The target is biotin carboxylase from Xanthomonadaceae.

Target sequence: MPPLPPPSATPRTVLTLCAGGAPRDPHERATQVWIAQRLAALTGWEFGGEYDPQRLLGAASPYFVPDATLTTAQAARLGIEGEHDLFGGVVPHAFVADKVITHPLPAADSYAPEGWDPALAQRLAGAVLPGFSVFDREEIEAAGLQLLALGGPIRLKQAQARGGHGQQLVADAAALHAAVAALDPEAVRRHGVVLEQHLERATTCSVGGIRVAGLHLSYLGTQHQTTSRDGAEVYAGSCLRVVRGGLEALDALARDPVERTALRHAQRYEAAVEATHPGFFASRRNYDVVAGYDAAGRWRCGVLEQSWRPGGASPAEIAALAMFLAPDPPRTLEVSCHESHDPAHPPPAHAQVHYHDPSAPHGPVLKYAVVTSPA

Starting minibinder sequence: MSDEEAVKKLKELAEEFSTSPGFSFLEFSYALNELVSNSSDEFFDAFEKIVDKSYEKIEERLRR

Backbone model:
């Protein structure tokens, strides 16, 4: 089998893109810039800074690193024609980028964003946990009661959270009523909420991949969380096992039935989106998959959400890309990324630090990626 | 549960959902997720064929 073709010989300009609408946290912007700079360095392309729509004409073939998944309308205005033009993804409707696509609406006549296709939930059945996506606050309580009747508790997830961080555990009907009463009806109509079965003793794994610089890499990963000073669970890092190839190449990498099931569910999820939304494409993809036990003690596994934009694991994805672009690349690779709030522990000597603020308002923040072993 | 048992249960579940108006999509997806989560690679060949056929029936019901 001949190797994948090398990246385009035509020089490109790598640009960061603010597509998400709101100002980003400094640490997220720093990571976005670091990813763009690393991609430029790895390809021999130029890093051109932030995209400015007022500046154009004469720019070399742009390559975008957005902070959000783009719509096909946005992609068209930017000249993005395929996965080779960005580190991220493109969807035909904005809601397709959100976790709300994971579950069906409560009823056939429920309010939904334009372009909602009920066939997606049918195609996802089996690969996702039982749940509903709801865009009308008046429908949430009835939908939640149906889920609670299967055996609770359930999770209520806000897709967009002004002031909320977006999930709460709902144990019974009284808690459900209170949680619904606290929701802004207009935010629900614009962004939706997700109601989803909760699993006990849960673990989350990542199934993902990137297609960049003439390479296709896929990975299985784990996520780590820590407790913030406010008591909330927050992302602390990921550890990825990476191979060359698409998601199907991960068959040989899966160690146990949990990882094998997560892989199958993620593949089903992606195939369902491709079948339902033909304008979709992505050069970066990640699927968070949960496994655990329902209230009756039965083991379950389901995709929680998708991401077709740079995410928390992307610094590790880029560190892996560097290793696979080198002469004599490894067959498999372990990489990790970390977000640390402990000033007493410096990063490992070989860490690729992409953000460090020892004076951040809520305590020090250190973010880095580490190549841990080639295999 | 054996793969043969899982395929049999899948066929029964798909038939019940397509023919029983009182059997909701939530109940279908609840049962289906348990089956699929606990099944092997050999199950998936049968699963895709059965789901494709049941998908046509499910779409018909959802259009009501």

Nothing here is measured in a lab: the structures are predicted, and each effect is judged from the computed interface.

## F44Y

What does F44Y, which adds a hydroxyl in the binder's third helix, do? The variant outperforms the starting design in silico. F44 only packs against target R264, whereas Y44 packs against R264 and H265 and hydrogen-bonds to H265 and the R264 backbone. Binder D45 and E48 also gain salt bridges to R264, although binder L62 leaves target Q122. The hydroxyl probably helps by adding polar anchoring without sacrificing the ring. This variant becomes the working design.

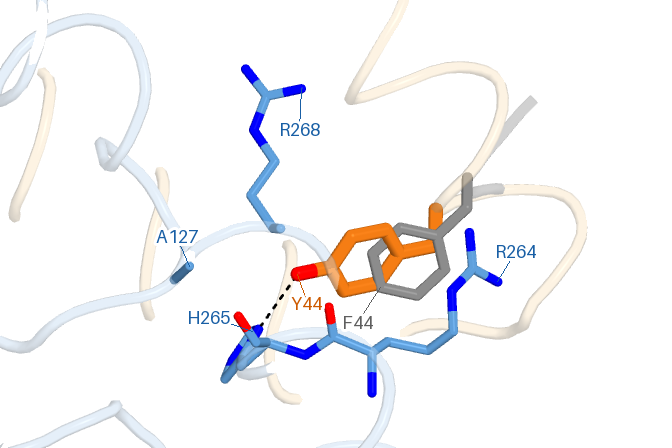
F44Y beside target R264 and H265, with the old side chain gray, the new one orange and target residues blue. Only one of the repeated predictions is pictured each time, with dashes for its possible hydrogen bonds; the text counts only contacts that most of the models share.

## F47I

Can F47I replace a neighboring ring with a branched side chain? It underperforms the working design in silico. F47 rests on target G126, but I47 finds no stable contact, and binder E48 loses its salt bridge to target R264. Isoleucine probably lacks the reach to cover this glycine, so F47 stays.

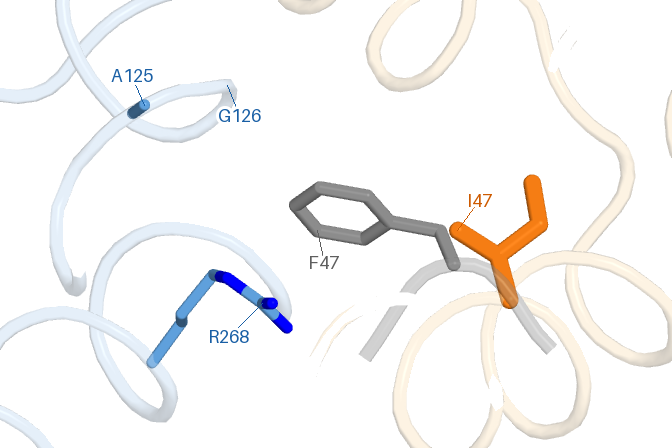
F47I with target A125, G126 and R268.

## Y30F

How does Y30F, removing a hydroxyl from the binder's second helix, compare? It performs about level with the working design. The hydrogen bond to target R298 disappears, but packing on P130, L150 and R300 persists, as does the backbone hydrogen bond to R300. The hydroxyl appears dispensable. With nothing gained, Y30 remains.

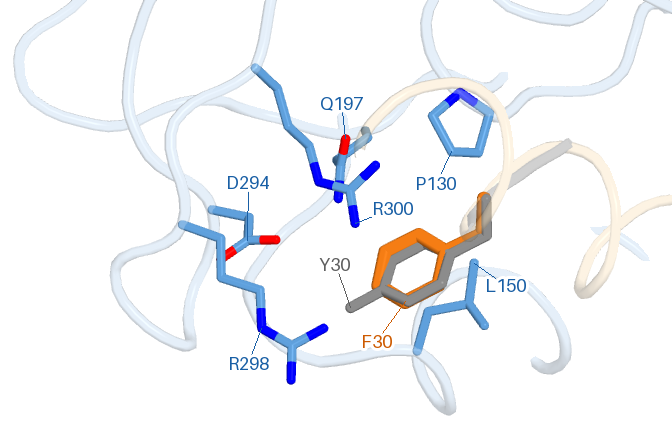
Y30F among target P130, L150, R298 and R300.

## F25V+L26R

What follows from F25V+L26R, early in the second helix? The variant underperforms by a wide margin in silico and is dropped. F25 lies against target P104, Q122 and A125, while the smaller valine reaches only A121 and Q122. L26 nestles among target P130, F132, Q146, L147 and L150, of which arginine retains just F132. Lost packing and a charge on a largely nonpolar patch could each be responsible.

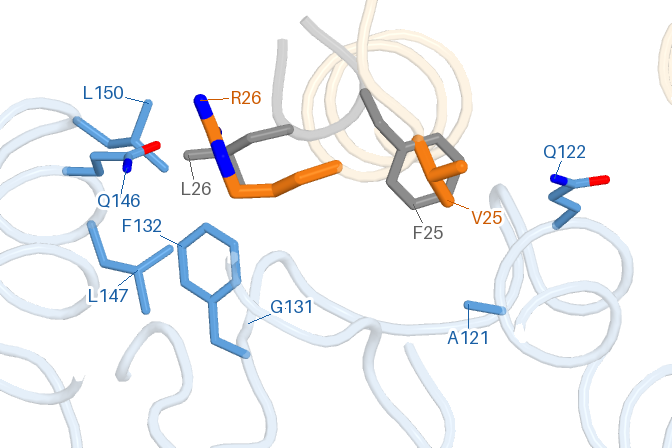
F25V+L26R with target Q122, F132, L147 and L150.

## F25M+N33M

Does the second helix accept the methionines of F25M+N33M? This variant falls far below the working design in silico and is discarded. The model cannot place it reliably, so its contacts are unknown. Besides removing the F25 ring, it gives up the N33 amide, which hydrogen-bonds to target R300 and the backbone of G126, V128 and C301. Methionine cannot reproduce that network, though either substitution may be at fault.

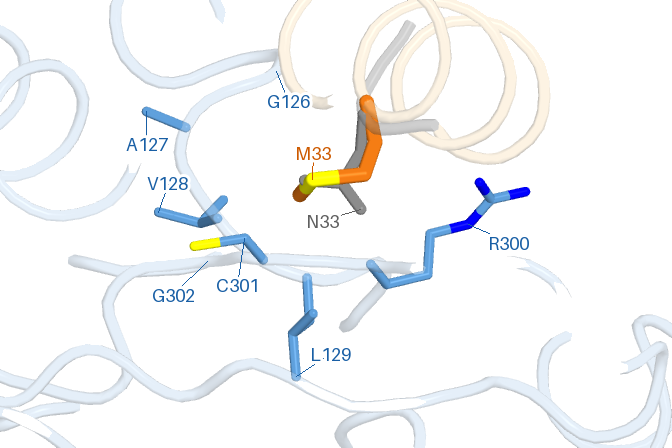
N33M near target G126, V128, R300 and C301.

## F25M+S37I

And what about F25M+S37I, in the same helix? It heavily underperforms in silico, with no trustworthy binding geometry, and is set aside. S37 packs on target W299 and R300 and hydrogen-bonds to the C301 backbone, which an isoleucine side chain cannot do. Since F25M appears here and in the previous variant, it might explain both results, but it is never tested alone.

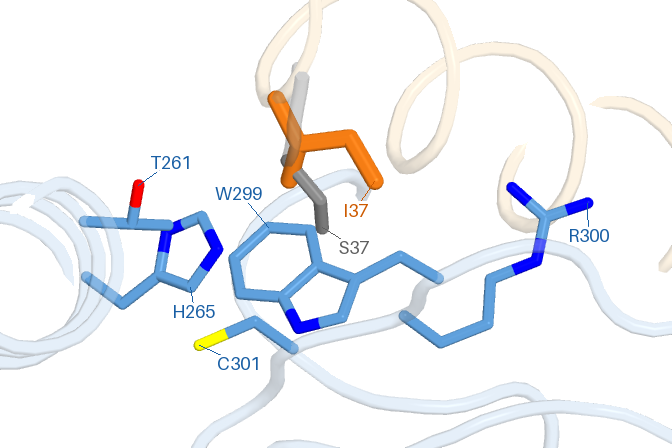
S37I near target W299, R300 and C301.

## E48L+Y55F

How does E48L+Y55F, making the third helix less polar, fare? It roughly matches the working design and is not adopted. L48 still packs on target R268 but forfeits the glutamate's salt bridges to R264 and R268. F55 stays against target Q122 and R123, losing the tyrosine's contact with A119 and hydrogen bond to R123. The remaining packing may be sufficient, unless opposing effects cancel.

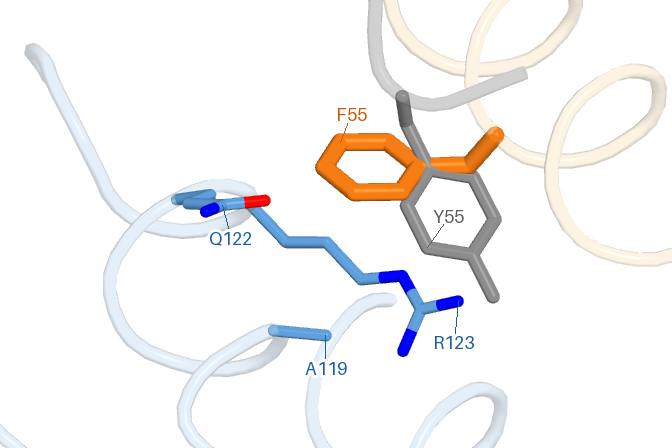
Y55F with target A119, Q122 and R123, the old binder overlaid on the new pose.

## L32S+E34M

What is the effect of L32S+E34M, midway along the second helix? The pair underperforms in silico and is not kept. L32 covers target A125 and G126, which serine only grazes. E34 forms salt bridges with target R298 and R300, whereas uncharged methionine merely leans on R300. Reduced nonpolar cover, lost charge pairing or both could account for the decline.

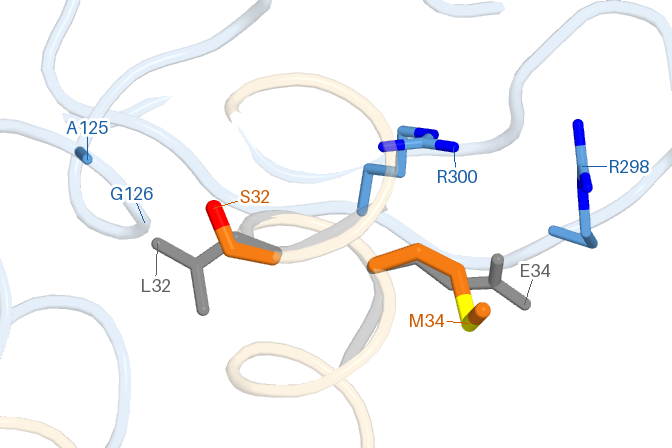
L32S+E34M with target A125, G126, R298 and R300.

## S18L+V51Y

Where does S18L+V51Y, spanning the first and third helices, lead? It outperforms the working design in silico and takes its place. V51 hardly reaches target Q122 and R268, but the longer Y51 hydrogen-bonds to the Q122 backbone. Binder Y55 and L62 also gain interactions with Q122. Position 18 has no lasting target contact as either residue, so tyrosine is the more visible explanation, although leucine could help by stabilizing the binder's helix.

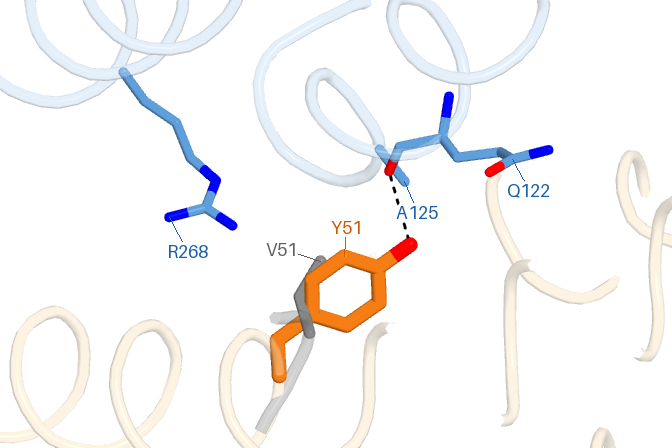
V51Y with target Q122, A125 and R268.

## S37N+Y55F

What happens when S37N+Y55F alters the second and third helices together? In silico, the variant outperforms the working design, and both substitutions carry forward. N37 preserves serine's hydrogen bond to the target C301 backbone, adds one to H265 and extends its packing to W299. F55 gives up hydrogen bonds to target Q122 and the A119 backbone but packs along A119, Q122 and R123. The longer polar side chain at 37 plausibly helps by bridging the target's helix and strand, though its share is not isolated.

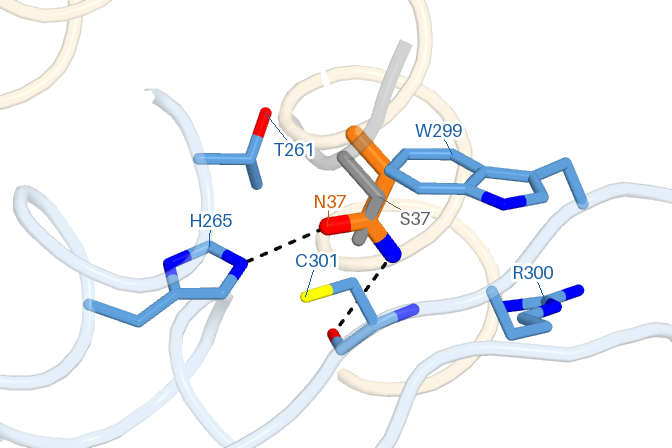
S37N among target H265, W299, R300 and C301.

## L32Y+L62N

How does L32Y+L62N, exchanging leucines in the second and third helices, turn out? It underperforms sharply in silico, so both leucines stay. Y32 packs on target A125 and G126 just as leucine does, while N62 loses leucine's contact with Q122. Elsewhere, binder D41 and D45 lose interactions with target R264. These changes do not readily explain so large a drop, especially as the F44Y variant improves despite losing the L62 contact.

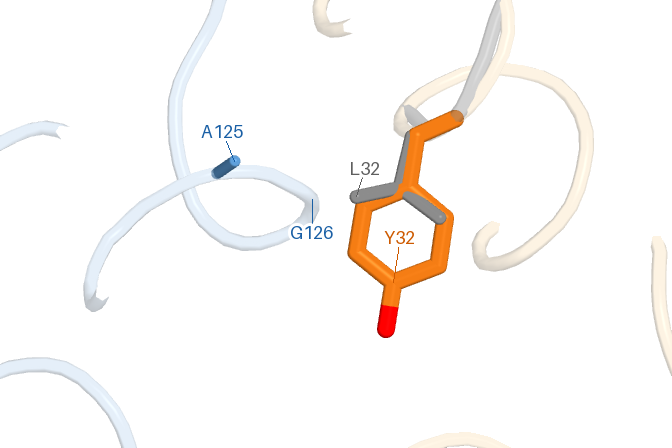
L32Y beside target A125 and G126.

## L26I+D45E

Do the conservative substitutions L26I+D45E, in the second and third helices, matter? Performance is essentially unchanged, and the working design stands. I26 keeps target P130, F132 and L147, trading Q146 and L150 for G131, which suggests that this patch accepts another nonpolar shape. E45 does not maintain the aspartate's salt bridge to target R264, so that pairing looks optional.

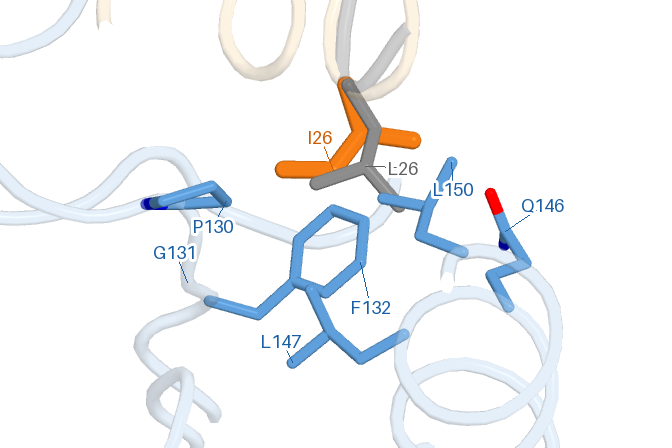
L26I among target P130, G131, F132 and L147.

## E48V+L62W

What comes of E48V+L62W, both in the third helix? The variant ties approximately with the working design and is not retained. Valine packs on target R268 without the glutamate's salt bridges to R264 and R268, echoing E48L. Tryptophan rests on target Q122 as leucine does, and its extra bulk finds no new partner.

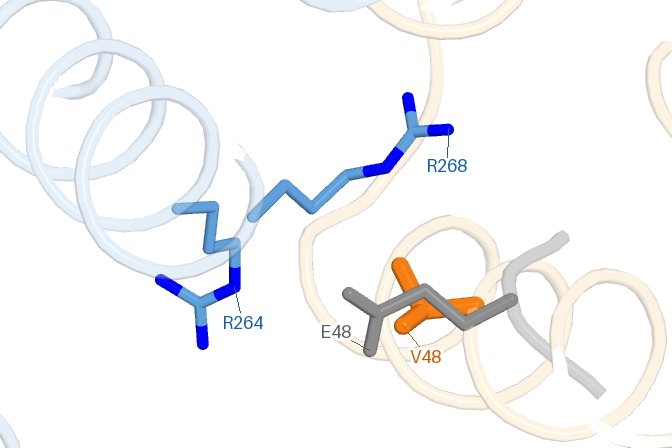
E48V beside target R264 and R268.

## N33S+D52Y

How does N33S+D52Y, in the second and third helices, compare? It greatly underperforms in silico and is rejected. S33 still hydrogen-bonds to target R300 but loses asparagine's bonds to the backbone of G126, V128 and C301. Y52 replaces a salt bridge to target R268 with glancing contact at R123 and R268. The D52 salt bridge also vanishes in E48L+Y55F without a net cost, making the shortened side chain at 33 the likelier cause.

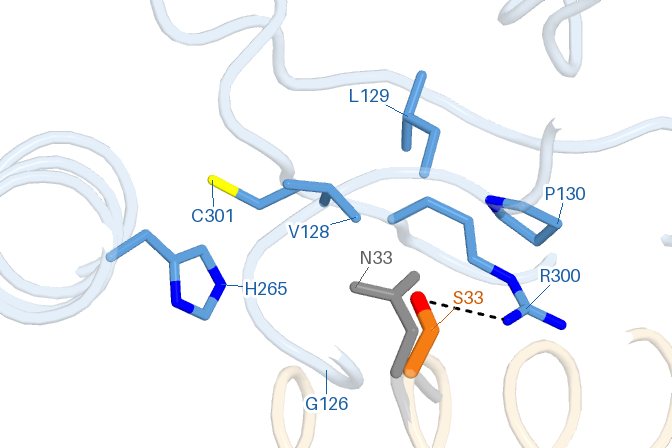
N33S among target G126, V128, R300 and C301.

## What the target wants

The best design carries S18L+S37N+F44Y+V51Y+Y55F and far outperforms the starting design in silico, with a confidently predicted interface.

Final sequence: MSDEEAVKKLKELAEEFLTSPGFSFLEFSYALNELVNNSSDEFYDAFEKIYDKSFEKIEERLRR

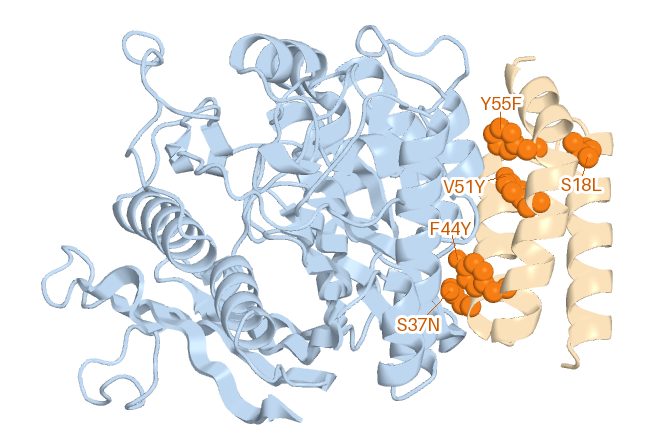
The final complex, with the target pale blue, the binder pale orange and the substituted side chains as orange spheres.

On the binder's second helix, the predictions favor nonpolar packing around a polar center. That means phenylalanine at 25, leucine or isoleucine at 26, an aromatic ring at 30 and leucine at 32. Asparagines at 33 and 37 reach exposed target backbone, and E34 pairs with target R298 and R300.

On the third helix, they favor aromatics: Y44 bonding to target H265, Y51 bonding to the Q122 backbone, and phenylalanine packing at 47 and 55. The salt bridges from binder positions 45 and 48 appear negotiable, and 62 accepts leucine or tryptophan.

The predictions argue against replacing F47 with isoleucine. With less certainty, because the evidence comes from paired substitutions, they also disfavor losing the ring at 25, placing arginine at 26, replacing L32 or N33, removing the charge at 34, and putting isoleucine at 37 or asparagine at 62.